Engineer: The surface our nanobody covers is a helical face rich in alanine and leucine, with charged residues around its rim. It belongs to an MmcQ/YjbR family DNA-binding protein from a Chloroflexota bacterium.

The target sequence is MTDRSNGHGPSDLAAAVELAVAGLDDVERREAESAVEFARAGRVFAVVEGQSASYRLTPAVARAALGTPDTTPSQRGSDWVTFRPLTLDRFALDRAIAWLESAWRKAAT

The starting nanobody is QVQLVESGGGLVQAGGSLRLSCAASGFSLSNISMAWYRQAPGKEREWVAAIQPKDNKTKYADSVKGRFTISRDNAKNTVYLQMNSLKPEDTAVYYCYVIYMGQYWGQGTQVTVSA

This is the structural model for those sequences.
Amino acid sequence: MTDRSNGHGPSDLAAAVELAVAGLDDVERREAESAVEFARAGRVFAVVEGQSASYRLTPAVARAALGTPDTTPSQRGSDWVTFRPLTLDRFALDRAIAWLESAWRKAAT
Amino acid sequence: QVQLVESGGGLVQAGGSLRLSCAASGFSLSNISMAWYRQAPGKEREWVAAIQPKDNKTKYADSVKGRFTISRDNAKNTVYLQMNSLKPEDTAVYYCYVIYMGQYWGQGTQVTVSA
Repeated sequence: MTDRSNGHGPSDLAAAVELAVAGLDDVERREAESAVEFARAGRVFAVVEGQSASYRLTPAVARAALGTPDTTPSQRGSDWVTFRPLTLDRFALDRAIAWLESAWRKAAT
Repeated sequence: QVQLVESGGGLVQAGGSLRLSCAASGFSLSNISMAWYRQAPGKEREWVAAIQPKDNKTKYADSVKGRFTISRDNAKNTVYLQMNSLKPEDTAVYYCYVIYMGQYWGQGTQVTVSA
């Protein structure tokens, strides 16, 4: 069925992250050529680029995230995790949004 | 049977205005965030604006800030995009988007801005 593939863009993950960010306070959105960065108090906490989203997480949350599918360490730093889901099903959406919220909370400190 | 239906597109001269509507059915918008995306010919779909149900918080892409306004009418279960000071580079198919037990896109409405 086309519900989960009803999208008309190359990056439904980016769409989901952008929508979730709209509900977070004190976020600065910065557009670059191939990426969108989200910052809180000058600290970038999430980046969407192409088919991936990267999150700056606490060590505990990053470790847990790296134990789930489609995640890799990020070249952005040791506290960053990149998520590149092959299928953006409900569980992948939940993880993407939960990590976004976690990164946003971390950026407050 | 979640559906999103965009309307209000058309042909307009540069500097003009259009108001797009996204009517939702099968769910209530009152607790759901919505976003507008657009896709120009030969380009990837790009985020334009989003609105949250609480406090009507809004966010905009840099390319449209100050020119576009997203708003919501919960009684009509509809989200709007007021587009002012339109430029030829705003030419695109405009889509509305929600996450509600999955992700859903509308079918799109064409906006064409002539020089």

Analyst: Every structure and binding effect we discuss is computed; none is measured. Numbering runs sequentially along each chain, without an antibody scheme. Each round mutates the parent sequence, meaning the best design so far.

Engineer: Consider Q52W with I99L. The binder's Q52, in CDR2, rests on target A22 and G23, and its I99, in CDR3, on A16, L19 and I97. Does the pair raise, lower or preserve binding?

Analyst: It lowers predicted binding sharply, leaving no reliable pose. Tryptophan may be too bulky there, or leucine's different branching may fit poorly, but the two effects can't be separated.

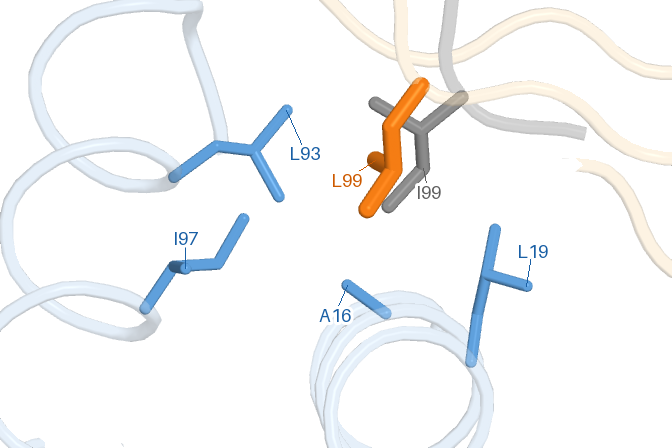
I99L is shown near target A16, L19, L93 and I97, with the old side chain gray, the new one orange and target residues blue. In every panel, a dashed line is a polar contact in that particular model; some don't hold up in repeat predictions, and the text doesn't count them.

Engineer: The binder's S33, in CDR1, lies against target L19, while its G102, in CDR3, grazes R90 and L93. If we swap in S33F and G102N, does it hold on any differently?

Analyst: Yes, its predicted hold is far weaker, and its placement becomes uncertain. A phenyl ring may not fit where serine already reaches L19, though asparagine could also disturb CDR3.

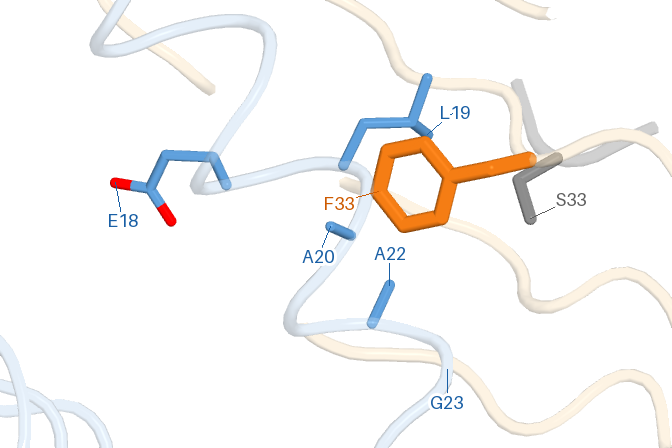
S33F is overlaid on the parent pose beside target E18, L19 and A22.

Engineer: Compare the M34Y, I99F variant with the parent sequence. Binder M34, in CDR1, only brushes target L19, while I99 meets A16, L19 and I97. Which binds more tightly?

Analyst: The parent, by a wide predicted margin. The variant has no dependable pose to inspect, but either aromatic ring might crowd the region around L19.

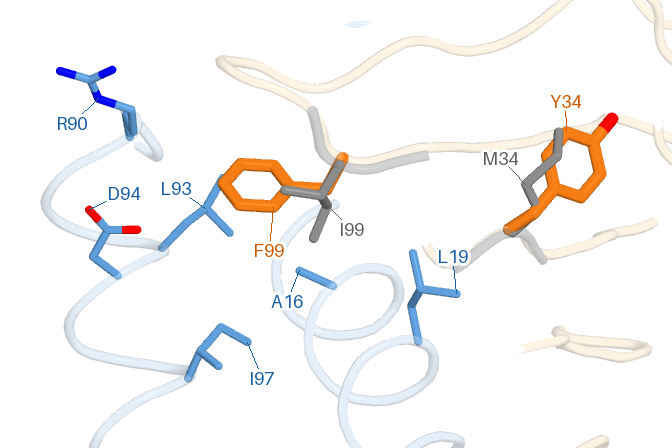
I99F and M34Y appear with target A16, L19, L93 and I97.

Engineer: Take Q52M with G102L, changing the glutamine on target A22 and G23 and the glycine near R90 and L93. Does binding rise, fall or stay level?

Analyst: It is predicted to rise, and this becomes the parent sequence. Binder M52 keeps the contacts with A22 and G23, and L102 now leans on R90. Methionine plausibly suits that small nonpolar patch, while leucine can cover the hydrocarbon part of arginine. Either could supply the gain.

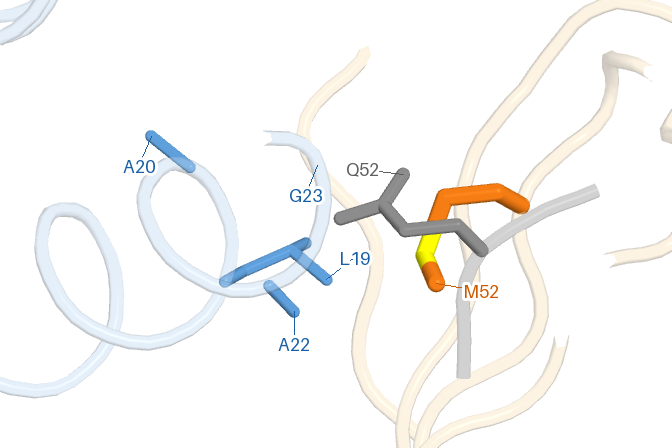
Q52M is shown with target L19, A22 and G23.

Engineer: In CDR3, Y97 covers target A15, A16 and L19 and hydrogen-bonds to the A16 backbone, while Q103 touches D12 and L93. With Y97R and Q103T, does the hold change?

Analyst: Yes, the modelled hold is much worse, with no trustworthy pose. A likely cost is trading an aromatic ring for a positive charge over nonpolar helix surface, though Y97R isn't tested alone.

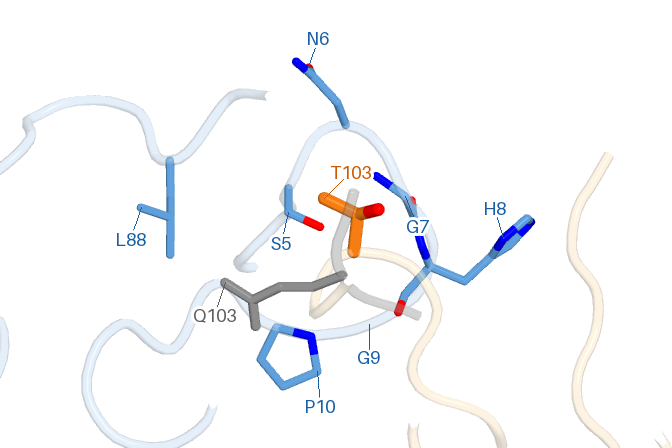
Q103T is overlaid on the parent pose near target S5, H8 and L88.

Engineer: Set S33G with Q103T against the parent sequence, where binder S33 contacts target L19 and Q103 contacts D12 and L93. Which binds better?

Analyst: The parent is predicted to. G33 hardly reaches L19, while T103 keeps both neighbours and adds a hydrogen bond to D12. Thinner contact with L19 might matter, but the contacts don't settle the cause.

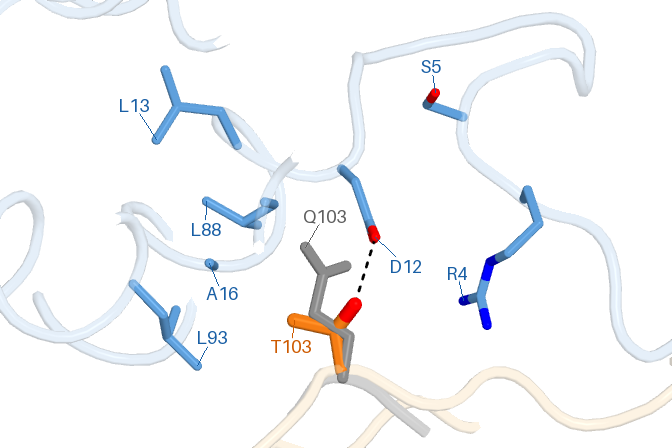
Q103T appears among target D12, A16, L88 and L93.

Engineer: Consider M52I with M101G. Binder M52 sits on target A22 and G23, and M101, in CDR3, on R90. Is binding raised, lowered or preserved?

Analyst: Roughly preserved in the prediction, so the parent stays. I52 covers the same patch, and G101 only skims R90 and L93. This suggests that another nonpolar side chain can serve at 52, and that the M101 contact is dispensable.

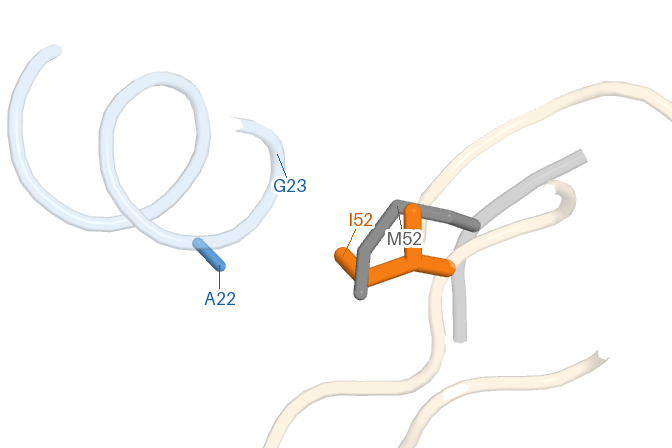
M52I is shown beside target A22 and G23.

Engineer: Suppose we introduce S33E and Y97W. Both original residues touch target L19, and the tyrosine also engages A15 and A16. Does the binder hold differently?

Analyst: Yes, it is expected to hold far less well, and no clear pose emerges. Glutamate may bury a charge against leucine, while tryptophan is larger than tyrosine and lacks its hydroxyl. Either could be responsible.

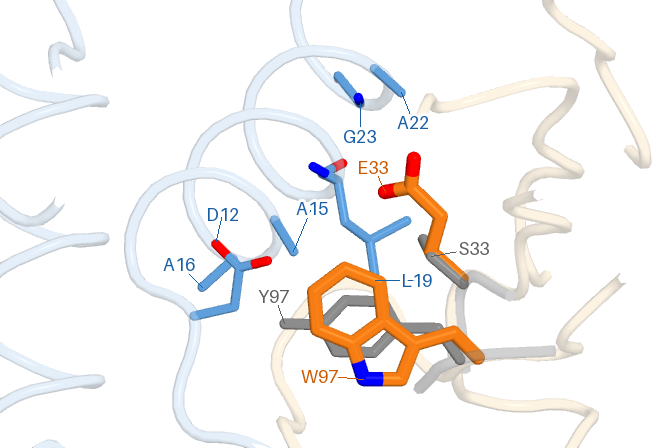
Y97W and S33E are overlaid on the parent pose near target A15, A16 and L19.

Engineer: Compare I32T plus Q103T with the parent sequence. Binder I32, in CDR1, has no lasting target contact, and Q103 meets D12 and L93. Which is tighter?

Analyst: Neither; predicted binding is about equal, and the parent is kept. T32 stays off the target and T103 touches L93, while binder I99 picks up L93 and L102 picks up D89. Threonine seems tolerable at 103, which casts suspicion on its earlier partner mutations.

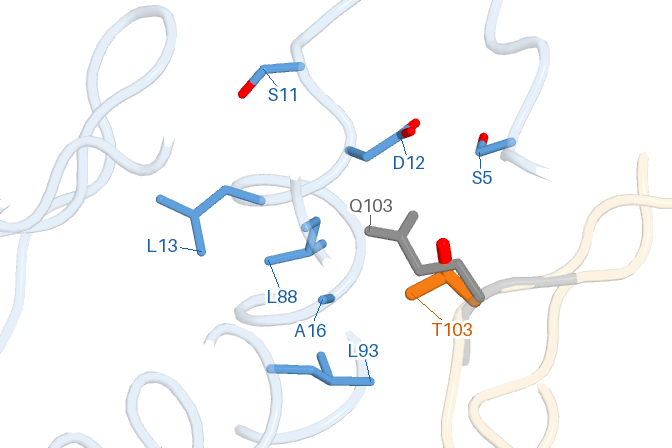
Q103T is shown with target D12, A16 and L93.

Engineer: Take I99R with L102I. In the parent, I99 lies on target A16 and L19, and L102 on R90. Does binding go up, go down or hold steady?

Analyst: Predicted binding goes down. R99 contacts L93 and I97 instead of A16 and L19, while I102 stays on R90. The likelier cause is arginine giving up that helix contact and bringing charge into a hydrophobic patch.

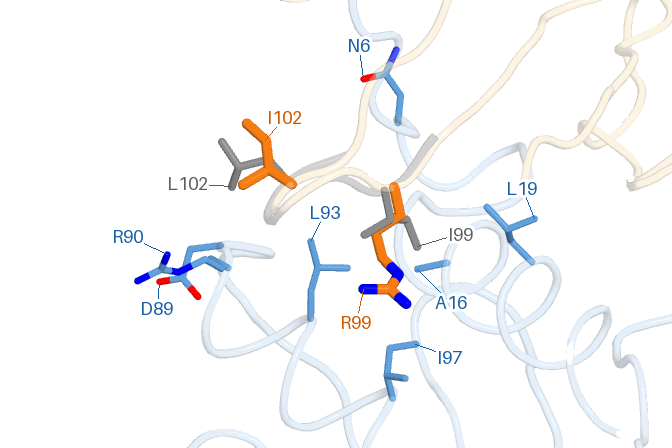
I99R and L102I appear with target A16, L19, R90, L93 and I97.

Engineer: Binder K59, in CDR2, touches target A22 and hydrogen-bonds to the backbones of A22 and L24, while L102 rests on R90. Do K59L and L102S alter the hold?

Analyst: Yes, the computed hold drops steeply, without a credible pose. Leucine's side chain cannot donate those hydrogen bonds, and serine offers R90 little nonpolar surface, so both may contribute.

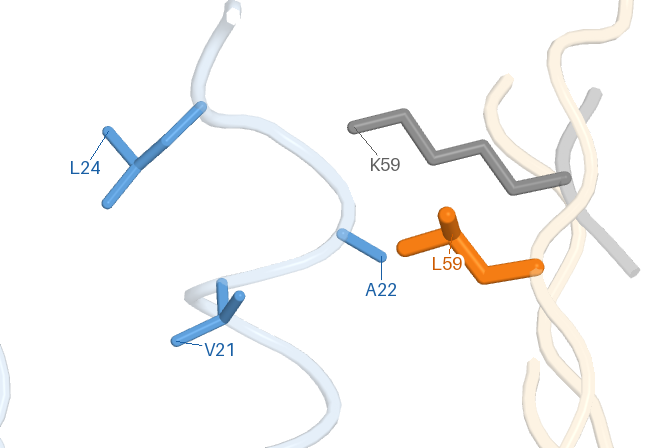
K59L is shown beside target V21, A22 and L24.

Engineer: Weigh I99V with L102I against the parent sequence, again changing the residues on target A16 and L19 and on R90. Which binds more tightly?

Analyst: They look equivalent in the prediction, so neither mutation is kept. V99 retains A16 but loses L19, I102 just grazes H8, R90 and L93, and framework W105 gains target R4. Modest aliphatic changes appear tolerable, perhaps helped by that added contact.

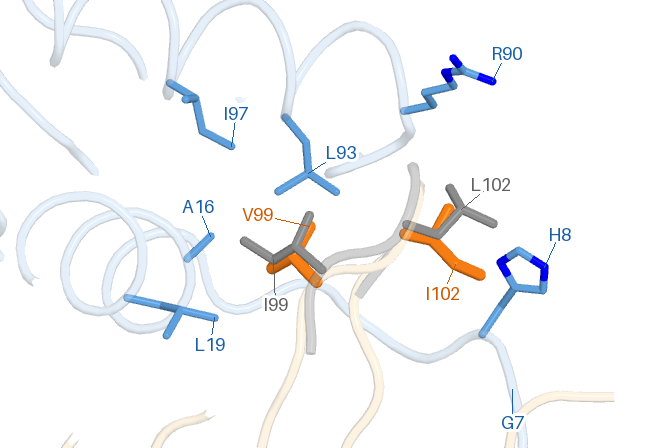
I99V and L102I appear with target H8, A16, L19 and R90.

Engineer: Consider M101G with Q103I. Binder M101 touches target R90, and Q103 touches D12 and L93. Does this raise, lower or preserve binding?

Analyst: It raises predicted binding, and both mutations enter the parent sequence. G101 only brushes R90 and L93, I103 rests on D12, and the pose shifts. Binder W47 gains target E18, and I99 gains L93. Binder Y97 leaves A16 and moves its hydrogen bond to the A15 backbone, while Y37 loses its own bond there. A flexible glycine and a nonpolar isoleucine may together let CDR3 settle better on the helices.

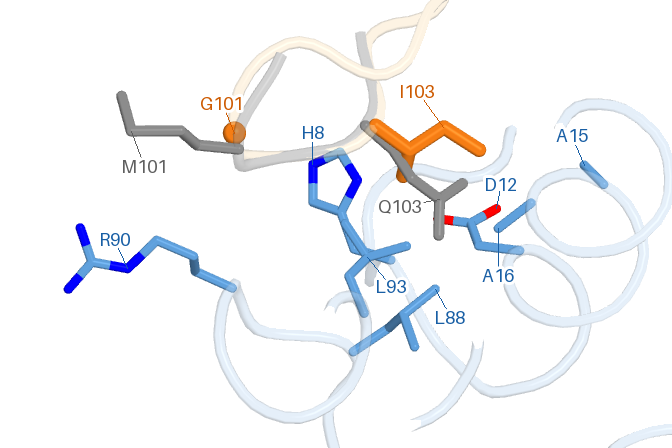
Q103I and M101G are shown with target D12, A16, R90 and L93.

Engineer: Binder S33 still lies against target L19, and T58, in CDR2, makes no consistent contact. If we swap in S33G and T58E, is the hold any different?

Analyst: Yes, it is predicted to hold better, and both are carried forward. G33 scarcely touches L19, and E58 has no steady partner. Binder M52 now reaches L19, possibly using space the serine vacates, while framework D62 comes near target E31, a potentially repulsive pairing. S33G fares worse alongside Q103T in an earlier parent, so its value may depend on context, and the contacts don't reveal what E58 contributes.

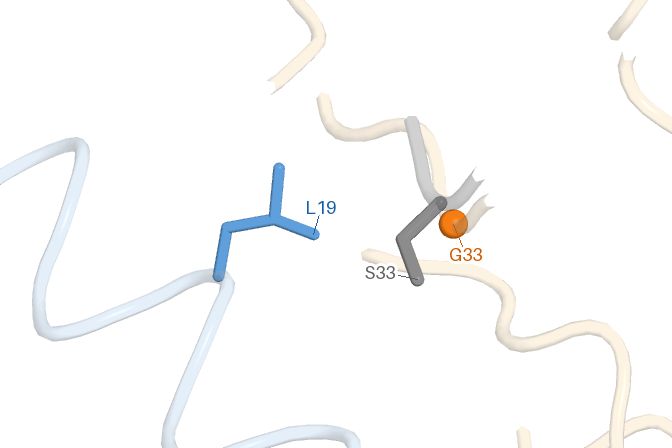
S33G is shown beside target L19.

Engineer: Compare G33W plus K57R with the parent sequence, where G33 skims target L19 and K57, in CDR2, forms a salt bridge with D25. Which is tighter?

Analyst: The parent, by far, in the prediction; the variant can't be placed reliably. Arginine keeps the positive charge, so crowding by tryptophan is the stronger suspect, in line with the other large substitutions at 33.

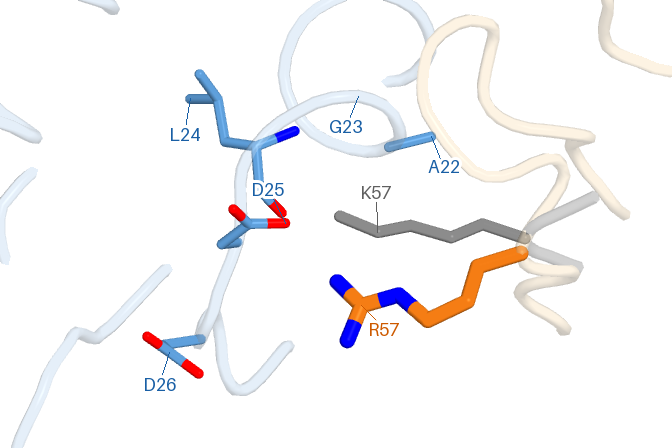
K57R is overlaid on the parent pose near target L24, D25 and D26.

Engineer: Take I99L with G101D. Binder I99 now spans target A16, L19, L93 and I97, and G101 lightly touches R90 and L93. Is binding strengthened, weakened or unchanged?

Analyst: Weakened, as modelled. L99 loses L19 but keeps the others, and D101 contacts R90 without a salt bridge. Isoleucine's shape may span the patch better, or aspartate may restrict the loop without earning a charge pair in return.

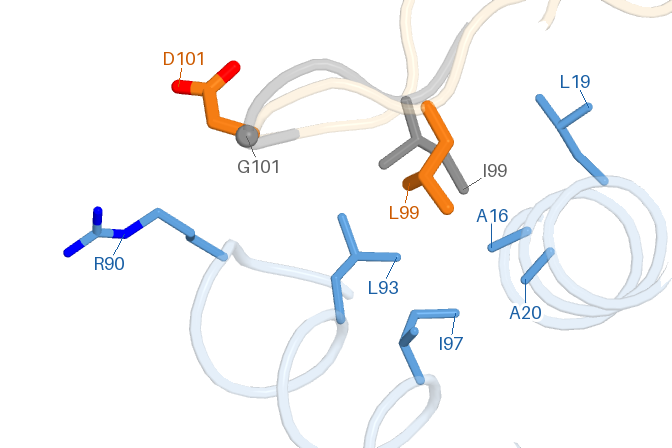
I99L and G101D appear with target A16, L19, R90, L93 and I97.

Engineer: Binder A35, in CDR1, just reaches target L19, and I103 lies on D12 and A16. With A35E and I103E, does the hold change?

Analyst: Yes, the predicted hold is far weaker, and the pose is unresolved. E103 could repel target D12, while E35 could bury a charge near L19.

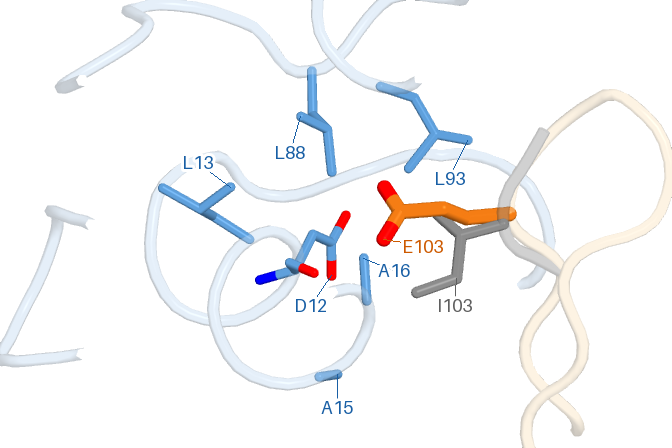
I103E is overlaid on the parent pose beside target D12, A15 and A16.

Engineer: Compare A35P plus I103E with the parent sequence, replacing the same alanine near target L19 and isoleucine on D12 and A16. Which binds better?

Analyst: The parent is predicted to bind far better, and the variant again lacks a convincing pose. The shared glutamate points to repulsion from D12, but proline could distort the binder's strand independently.

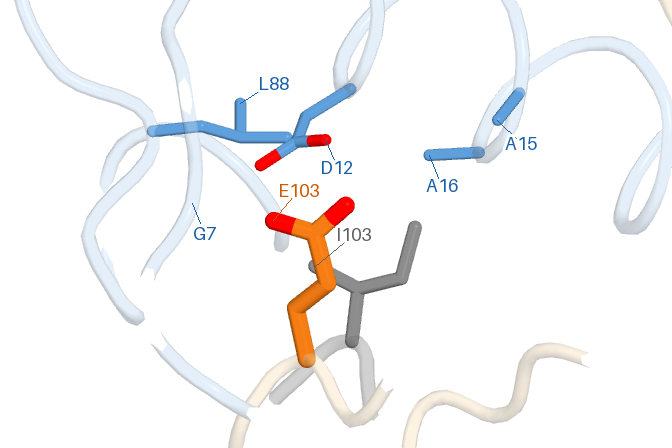
I103E is overlaid on the parent pose near target D12, A16 and L88.

Engineer: Which design comes out best overall?

Analyst: The one carrying S33G, Q52M, T58E, M101G, G102L and Q103I. It is predicted to bind far better than the start, with a confidently modelled interface.

Its sequence is QVQLVESGGGLVQAGGSLRLSCAASGFSLSNIGMAWYRQAPGKEREWVAAIMPKDNKEKYADSVKGRFTISRDNAKNTVYLQMNSLKPEDTAVYYCYVIYGLIYWGQGTQVTVSA

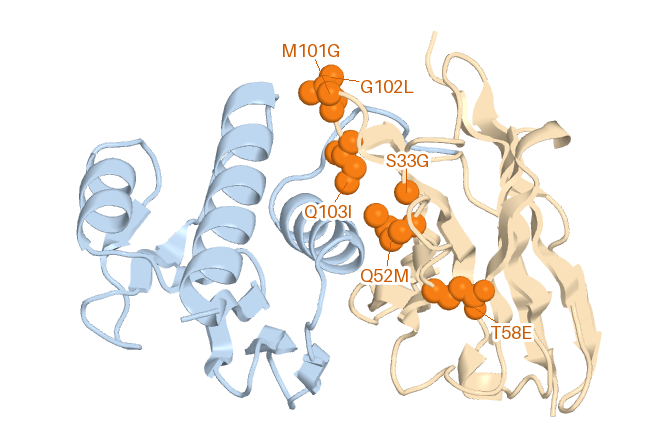
The whole final complex shows the target in pale blue and the binder in pale orange, with side chains that differ from the start as orange spheres.

Engineer: What does this target want from a binder?

Analyst: The predictions favor a nonpolar centre fitted closely to the helices. Binder Y97 covers target A15 and L19 and hydrogen-bonds to the backbone, while I99 bridges A16, L19, L93 and I97. Around them go nonpolar, nonaromatic side chains: M52 on L19, A22 and G23, L102 on D89 and R90, and I103 on D12 and A16. Binder positions 33, 35 and 101 are small in the best design.

At the rim, they favor keeping binder K57 paired with target D25, and K59 against A22. The framework takes part too: Y37 meets target A15, W47 meets E18 and R29, and R45, W105 and the D62 backbone hydrogen-bond to S11, D12 and E31, respectively.

Because the mutations come in pairs, individual blame remains an inference. Still, the predictions argue against bulk at 33, glutamate or proline at 35, arginine or tryptophan at 97, leucine, phenylalanine or arginine at 99, and a negative charge at 103 facing target D12.